# Side-chain changes in a minibinder against FlgF

The site considered here on FlgF, a flagellar basal-body rod protein from Alphaproteobacteria, is a mostly helical surface that mixes methionines and aliphatic side chains with polar and charged ones. A binder must cover its oily parts without burying charges that lack a partner. All structures and binding effects below are computed, and none is measured.

Target sequence: METPWLISLSRQVALKREMDAVANNMANMNTPAYKAERMMFAEYLVRPQKDAPLSFVQDKGMMRDLRDGPLTNTGNPLDLALTGDGYFMVDTENGERYTRSGRFQLDADGQIINQLGQRVLSTAGQPISIPPGTANISIAPDGTVSAGTEVVGTIGVVNFENPRAMKREANNLYAAEAAPQPLAGASVLQGMLEESNVNAVQELTNMIEVHRAYAANQKVLQDEHDRLRRAIGQIIGPAR

Starting binder, 71 residues: MLTRDEIEAEVNELIEYMEEQVKKEATISNMYALIALRMLKKLKYKIGLKQFNSLFEYVKEFYLEVKPMNQ

Modelled complex:
């Protein structure tokens, strides 16, 4: 049986981690296609349940909410959204990375890039180039890119058996150790952008609740510390 | 009822106050109070005015419970 003091200290550590997770979610509420992260079973940190001990919360770690964010019609021809599962592929200096964010643009050479200048990959694993002077870029639901009437490539969309196993990296990119699987029948929506799935009001409310639990637990720890100091002082005698 | 700009102005004053408190003593409570105020500021145009005001009052109540102002 864990001592009540060690249980309270462990809860304090977990509450701080949840507060940090909430702050990170809020920092990304305007990041396209950002997926919120939470400690698993974080509600037990705020409102402990007899049948879900604190060690169970700590053992499960962080969980990414994979639900789609809202779609916004932006009208930009290189703002893309995916319906259902799937990820765009980008070529980075560290290898292939994956993202749900379809905020793309053209570089000076006419290649489709993300906001970091990383090249968006086709189904063939190649960058996609738009001929200079193209007035109209259309993107079909299967990801086929046309510059006017000329097909220039197909945007690669892939899936993974376990998306939660992918590591989130900076700039809302994901790294995967598992090989991607081509996503047959991927649906791409041109002129739309997936927003973050962070619910900003809920996140702020959760932050306040977690902080209240943290403050209350801190008082419990302080009261227990003071009780022990008084008991020791009675045995040892005046320390000051 | 305060306007969005008036609420933001009060939030900014509280942020400046908490930034000074964190510089003097970076306690966990001071840091999280500052984080909560900054999160509230990001909501200025994300929610309706009534909800923004209600959250502002809720954050102030939480913030005041951290400070010795119950005299």
């Amino acid at each position: 049986m864990e001592t009540p003091w060690l249980i309270s200290l462990s809860r304090q550590v977990a509450l701080k981690r949840e507060m940090d997770a909430v702050a990170n979610n809020m920092a990304n509420m305007n990041t396209p296609a950002y997926k919120a992260e939470r400690m698993m079973f974080a509600e037990y940190l705020v409102r402990p349940q007899k049948d879900a001990p604190l060690s169970f919360v700590q053992d499960k770690g962080m969980m990414r909410d994979l639900r789609d964010g809202p779609l916004t019609n932006t009208g930009n021809p290189l703002d893309l959204a995916l319906t259902g599962d799937g990820y765009f592929m980008v070529d980075t200096e560290n290898g292939e990375r994956y993202t749900r964010s379809g905020r793309f643009q053209l570089d000076a050479d006419g290649q489709i890039i993300n906001q970091l200048g990383q090249r968006v990959l086709s189904t063939a694993g190649q960058p996609i180039s738009i001929p200079p002077g193209t007035a109209n870029i259309s993107i079909a639901p299967d990801g086929t890119v046309s510059a006017g009437t000329e097909v220039v490539g197909t945007i690669g969309v892939v899936n993974f058996e376990n998306p939660r196993a992918m590591k989130r990296e900076a700039n809302n990119l994901y790294a995967a150790e598992a090989a991607p699987q081509p996503l047959a029948g991927a649906s791409v929506l041109q002129g739309m952008l997936e927003e973050s799935n962070v619910n900003a009001v809920q996140e702020l409310t959760n932050m306040i609740e977690v902080h209240r639990a943290y403050a209350a637990n801190q008082k419990v720890l302080q009261d227990e510390h003071d009780r022990l100091r008084r008991a020791i002082g009675q045995i040892i005698g005046p320390a000051r | 009822m305060l306007t969005r700009d008036e609420i933001e102005a009060e939030v900014n004053e509280l942020i400046e106050y908490m930034e000074e408190q964190v510089k003097k003593e970076a306690t966990i409570s001071n840091m999280y109070a500052l984080i909560a105020l900054r999160m509230l500021k990001k909501l200025k145009y994300k929610i309706g005015l009534k909800q923004f005001n209600s959250l502002f009052e809720y954050v102030k109540e939480f913030y005041l419970e951290v400070k010795p102002m119950n005299q």

Each candidate is built on the best design so far, called the template, and compared with it. Changed residues always belong to the binder.

## Lys42 to Arg

Lys42 lies in helix 2 and has no assignable contacts, because the starting design cannot be placed reliably on FlgF. The predicted affinity of the Arg42 candidate comes out even with the template's. The change preserves the positive charge and leaves the placement uncertain, and it is not kept.

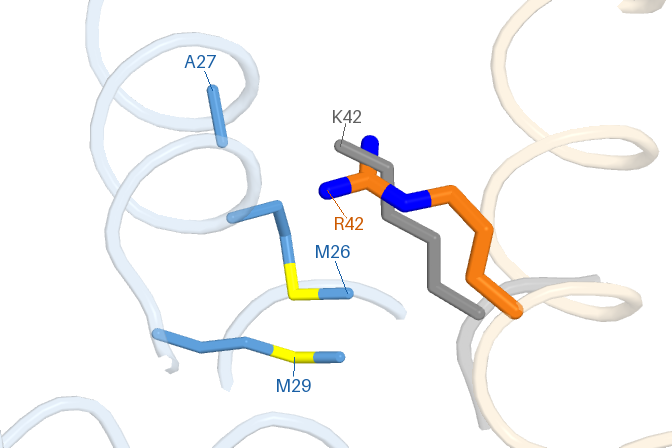
Lys42 to Arg near target Met26, Ala27 and Met29, with the old side chain gray, the new one orange and target residues blue. Each close-up shows one of several predicted models, with close polar atoms joined by dashes; the discussion ignores those that don't recur across predictions.

## Leu55 to Met

Leu55, in helix 3, likewise has no defined partner. Changing it to Met seems to leave predicted affinity intact. Exchanging one nonpolar side chain for a more flexible one does not settle the binding mode, and the template stands.

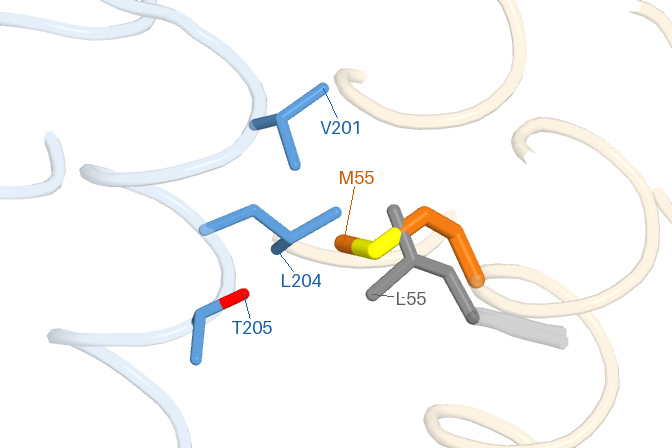
Leu55 to Met near target Val201, Leu204 and Thr205.

## Met39 to Gly and Phe62 to Glu

This candidate replaces two large nonpolar residues, in helices 2 and 3, whose contacts are unknown. Modelled binding comes out about equal to the template's, and neither change is kept. With both designs poorly placed, the tie says little about what these positions need.

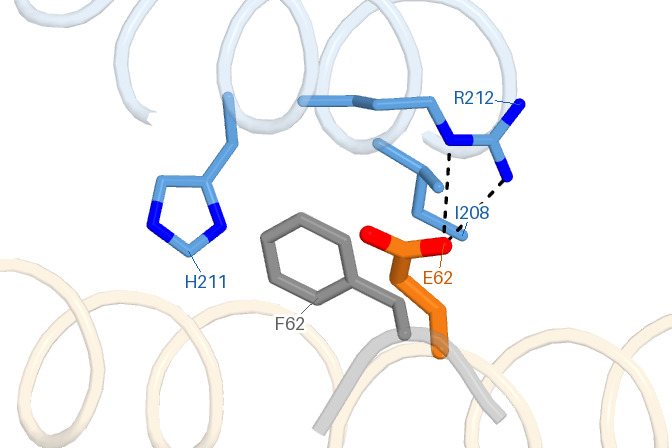
Phe62 to Glu near target Ile208, His211 and Arg212.

## Tyr32 to Asp

Tyr32 is an aromatic residue of helix 2 with no established contacts. In silico, Asp here should lower affinity, so Tyr stays. The candidate has no dependable position either, and the loss of the ring's broad surface is only a possible explanation.

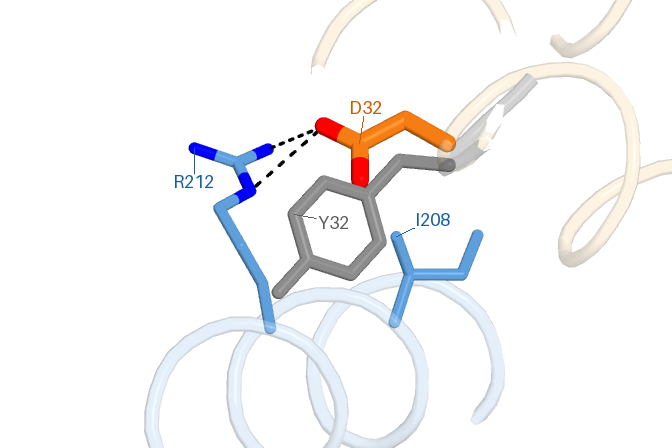
Tyr32 to Asp, with the old binder laid onto the new pose, near target Ile208 and Arg212.

## Lys42 to Ile and Leu43 to Lys

These neighbors in helix 2, neither with a known partner, trade charged and nonpolar character. The candidate's predicted affinity falls behind the template's, and both changes are dropped. No contacts emerge to explain the result, and the two effects cannot be separated.

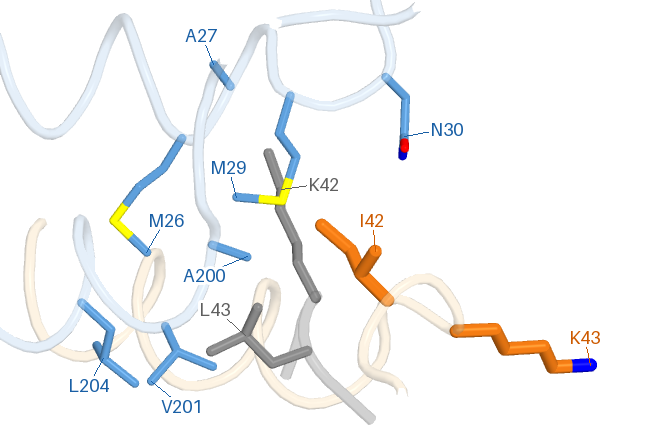
Lys42 to Ile and Leu43 to Lys near target Met26, Ala27, Met29, Asn30, Ala200, Val201 and Leu204.

## Leu40 to Val

Leu40, also in helix 2, has no resolved contact in the template. Shortening it to Val appears to leave computed affinity unchanged. Val40 only grazes target Leu204, perhaps too lightly to matter, and Leu is retained.

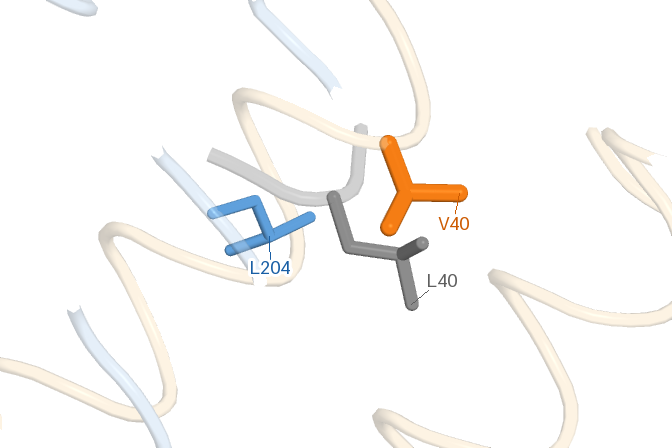
Leu40 to Val beside target Leu204.

## Leu43 to Asp

Here Leu43, still without an assigned partner, is changed alone. With Asp, predicted binding comes out weaker, and the template stands. The binding mode remains unresolved, but both candidates with a charge here fare worse, which suggests a preference for a nonpolar residue.

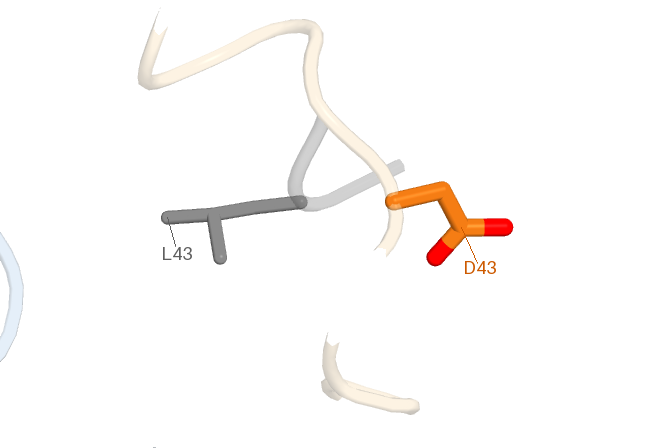
Leu43 to Asp, with the old binder laid onto the new pose and no target residue close enough to be drawn.

## Ala36 to Val

Ala36 presents a single methyl group from helix 2, with no known contact. In silico, Val should raise affinity greatly, and this candidate becomes the template. The binder now takes a defined position, with Val36 against target Leu204, Met207 and Ile208. Its two extra methyl groups probably fill space among these nonpolar residues and anchor the helix.

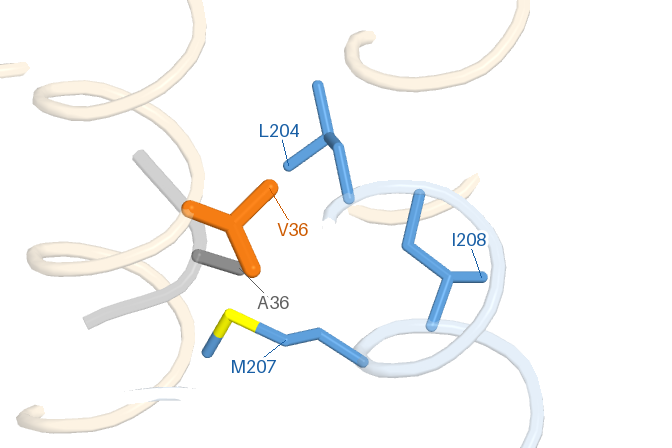
Ala36 to Val beside target Leu204, Met207 and Ile208.

## Met39 to Gln

In the new template, Met39 rests against target Met26. The predicted affinity of the Gln39 candidate comes out far behind, and Met stays. Gln still reaches Met26, but a salt bridge between binder Glu61 and target Arg212 disappears. A polar amide may suit this neighbor less well than a thioether does, at least in this template.

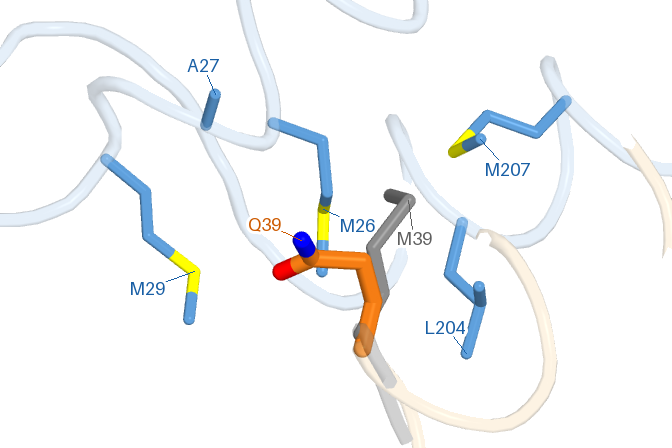
Met39 to Gln near target Met26, Ala27, Met29, Leu204 and Met207.

## Ile35 to Lys

Ile35, in helix 2, touches target Met207. Changing it to Lys seems to enhance predicted affinity, and the change is carried forward.

Lys35 keeps that contact, presumably through its methylene groups. Binder Tyr32 gains a hydrogen bond to the backbone of target Met19, while binder Met39 and Val59 reach target Ala27 and Ile208, respectively. Val36 loses touch with target Leu204. The benefit may therefore come from a reseating of the binder, since the new charge has no evident partner.

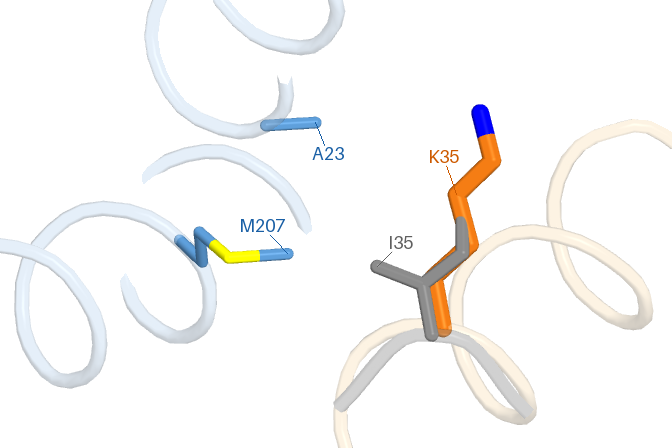
Ile35 to Lys near target Ala23 and Met207.

## Ser29 to Asp and Phe62 to Tyr

Binder Ser29, in helix 2, hydrogen-bonds to target His211, while Phe62 lies against target Ile208, His211 and Arg212. With both changes, modelled binding comes out stronger, and the pair enters the template.

Asp29 keeps the hydrogen bond and also packs against His211. Tyr62 gives up Arg212, retains the other two contacts and adds its own hydrogen bond to His211. Elsewhere, binder Val36 regains target Leu204, Lys42 meets target Met29 and Gln51 meets target Val201, while Val59 leaves target Ile208. Engaging the histidine from two helices plausibly helps, although neither change can be credited alone.

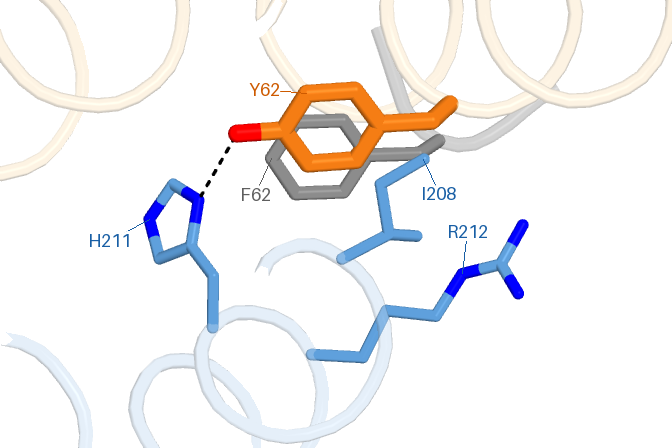
Phe62 to Tyr beside target Ile208, His211 and Arg212.

## Lys42 to Arg and Ile47 to Lys

Lys42 now contacts target Met29, and Ile47, in the loop after helix 2, covers target Val201. In silico, the two changes should lower affinity sharply, and neither is kept. The binder loses its defined position. The new charge beside Val201 is a plausible cause, but this pair alone cannot establish that.

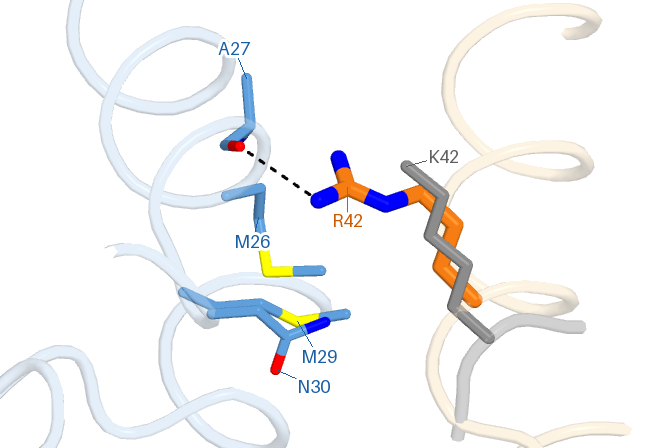
Lys42 to Arg near target Met26, Ala27, Met29 and Asn30.

## Ile47 to Lys

This candidate changes only Ile47, the loop's contact with target Val201. Its predicted affinity comes out far behind the template's, so Ile stays. The placement again becomes uncertain, showing that Lys47 is enough to produce such a loss without Arg42. A branched hydrocarbon probably shields the valine better than a flexible, charged chain can.

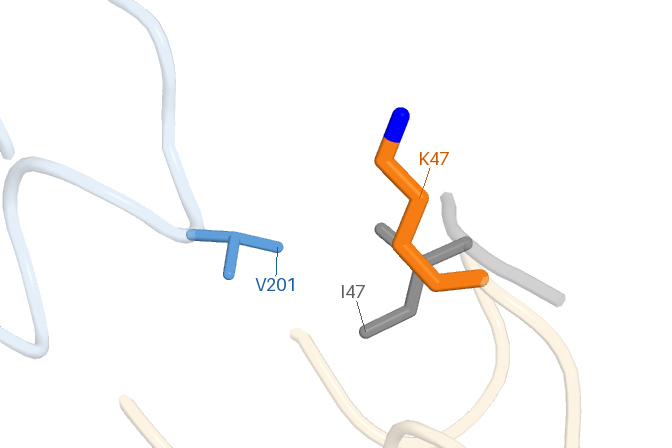
Ile47 to Lys beside target Val201.

## Leu40 to Arg

In the current template, Leu40 sits against target Leu204. Arg seems to diminish predicted affinity severely and is not adopted. No reliable binding mode remains. Since nonpolar Val was tolerated, albeit in the poorly placed starting design, the likely problem is burying a bulky, charged group against leucine.

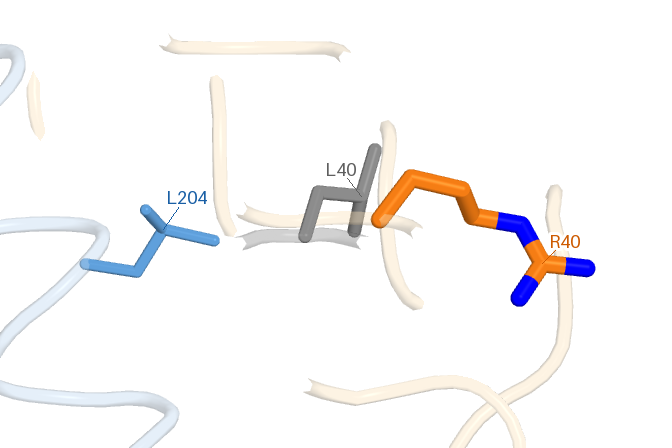
Leu40 to Arg beside target Leu204, with the variant laid onto the earlier design's pose.

## Leu14 to Met and Met39 to Gln

Leu14, in helix 1, makes no lasting contact with FlgF, whereas Met39 touches target Met26 and Ala27. With both changes, computed binding comes out about equal, and the template stands.

Met14 also makes no lasting contact, and Gln39 keeps only Met26. Binder Val59 regains target Ile208, while Lys42 loses target Met29. The contacts do not explain why Gln39 is tolerated here after its earlier large penalty. Either the intervening changes or Met14 could be responsible.

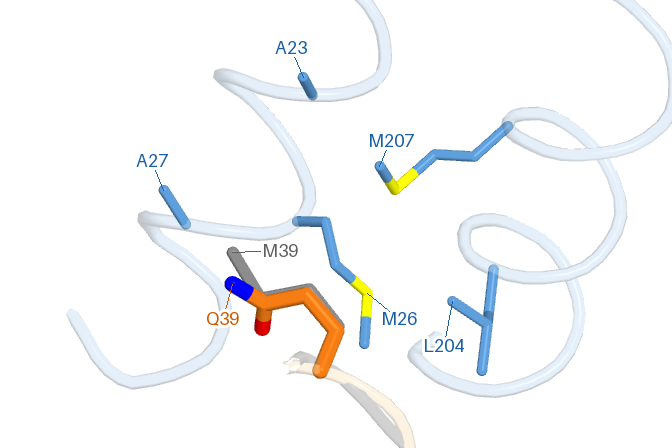
Met39 to Gln near target Ala23, Met26, Ala27, Leu204 and Met207.

## The final design

The best design carries Ser29 to Asp, Ile35 to Lys, Ala36 to Val and Phe62 to Tyr. It is predicted to bind far better than the start, through a confidently modelled interface.

Final sequence: MLTRDEIEAEVNELIEYMEEQVKKEATIDNMYALKVLRMLKKLKYKIGLKQFNSLFEYVKEYYLEVKPMNQ

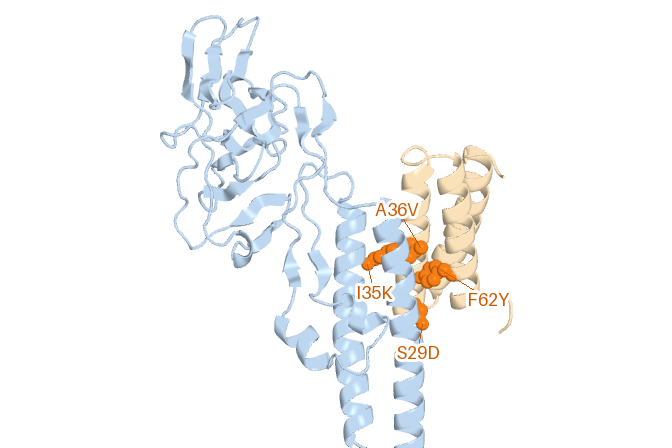
The whole final complex, with the target pale blue, the binder pale orange and side chains that differ from the start as orange spheres.

## What the target wants from a binder

The predictions favor a nonpolar core over target Val201, Leu204, Met207 and Ile208. The clearest preferences are for a compact, branched residue such as Val at binder position 36 and for aliphatic side chains at 40 and 47. Binder Leu55 adds to this core, Leu43 covers target Met29 and Ala200, and Met39 covers target Met26 and Ala27.

Around the core, they favor side chains that both pack and hydrogen-bond. Binder Tyr32 does so at target Met19, and Asp29 and Tyr62 at target His211. Binder Tyr58 hydrogen-bonds to target Arg212 and Glu65 forms a salt bridge with it, though neither position is varied.

They disfavor charge at binder positions 40 and 47 and, on weaker evidence, at 32 and 43. Gln at 39 is a risk that depends on the rest of the sequence. Charge need not be avoided everywhere, since Lys is favored over Ile at 35.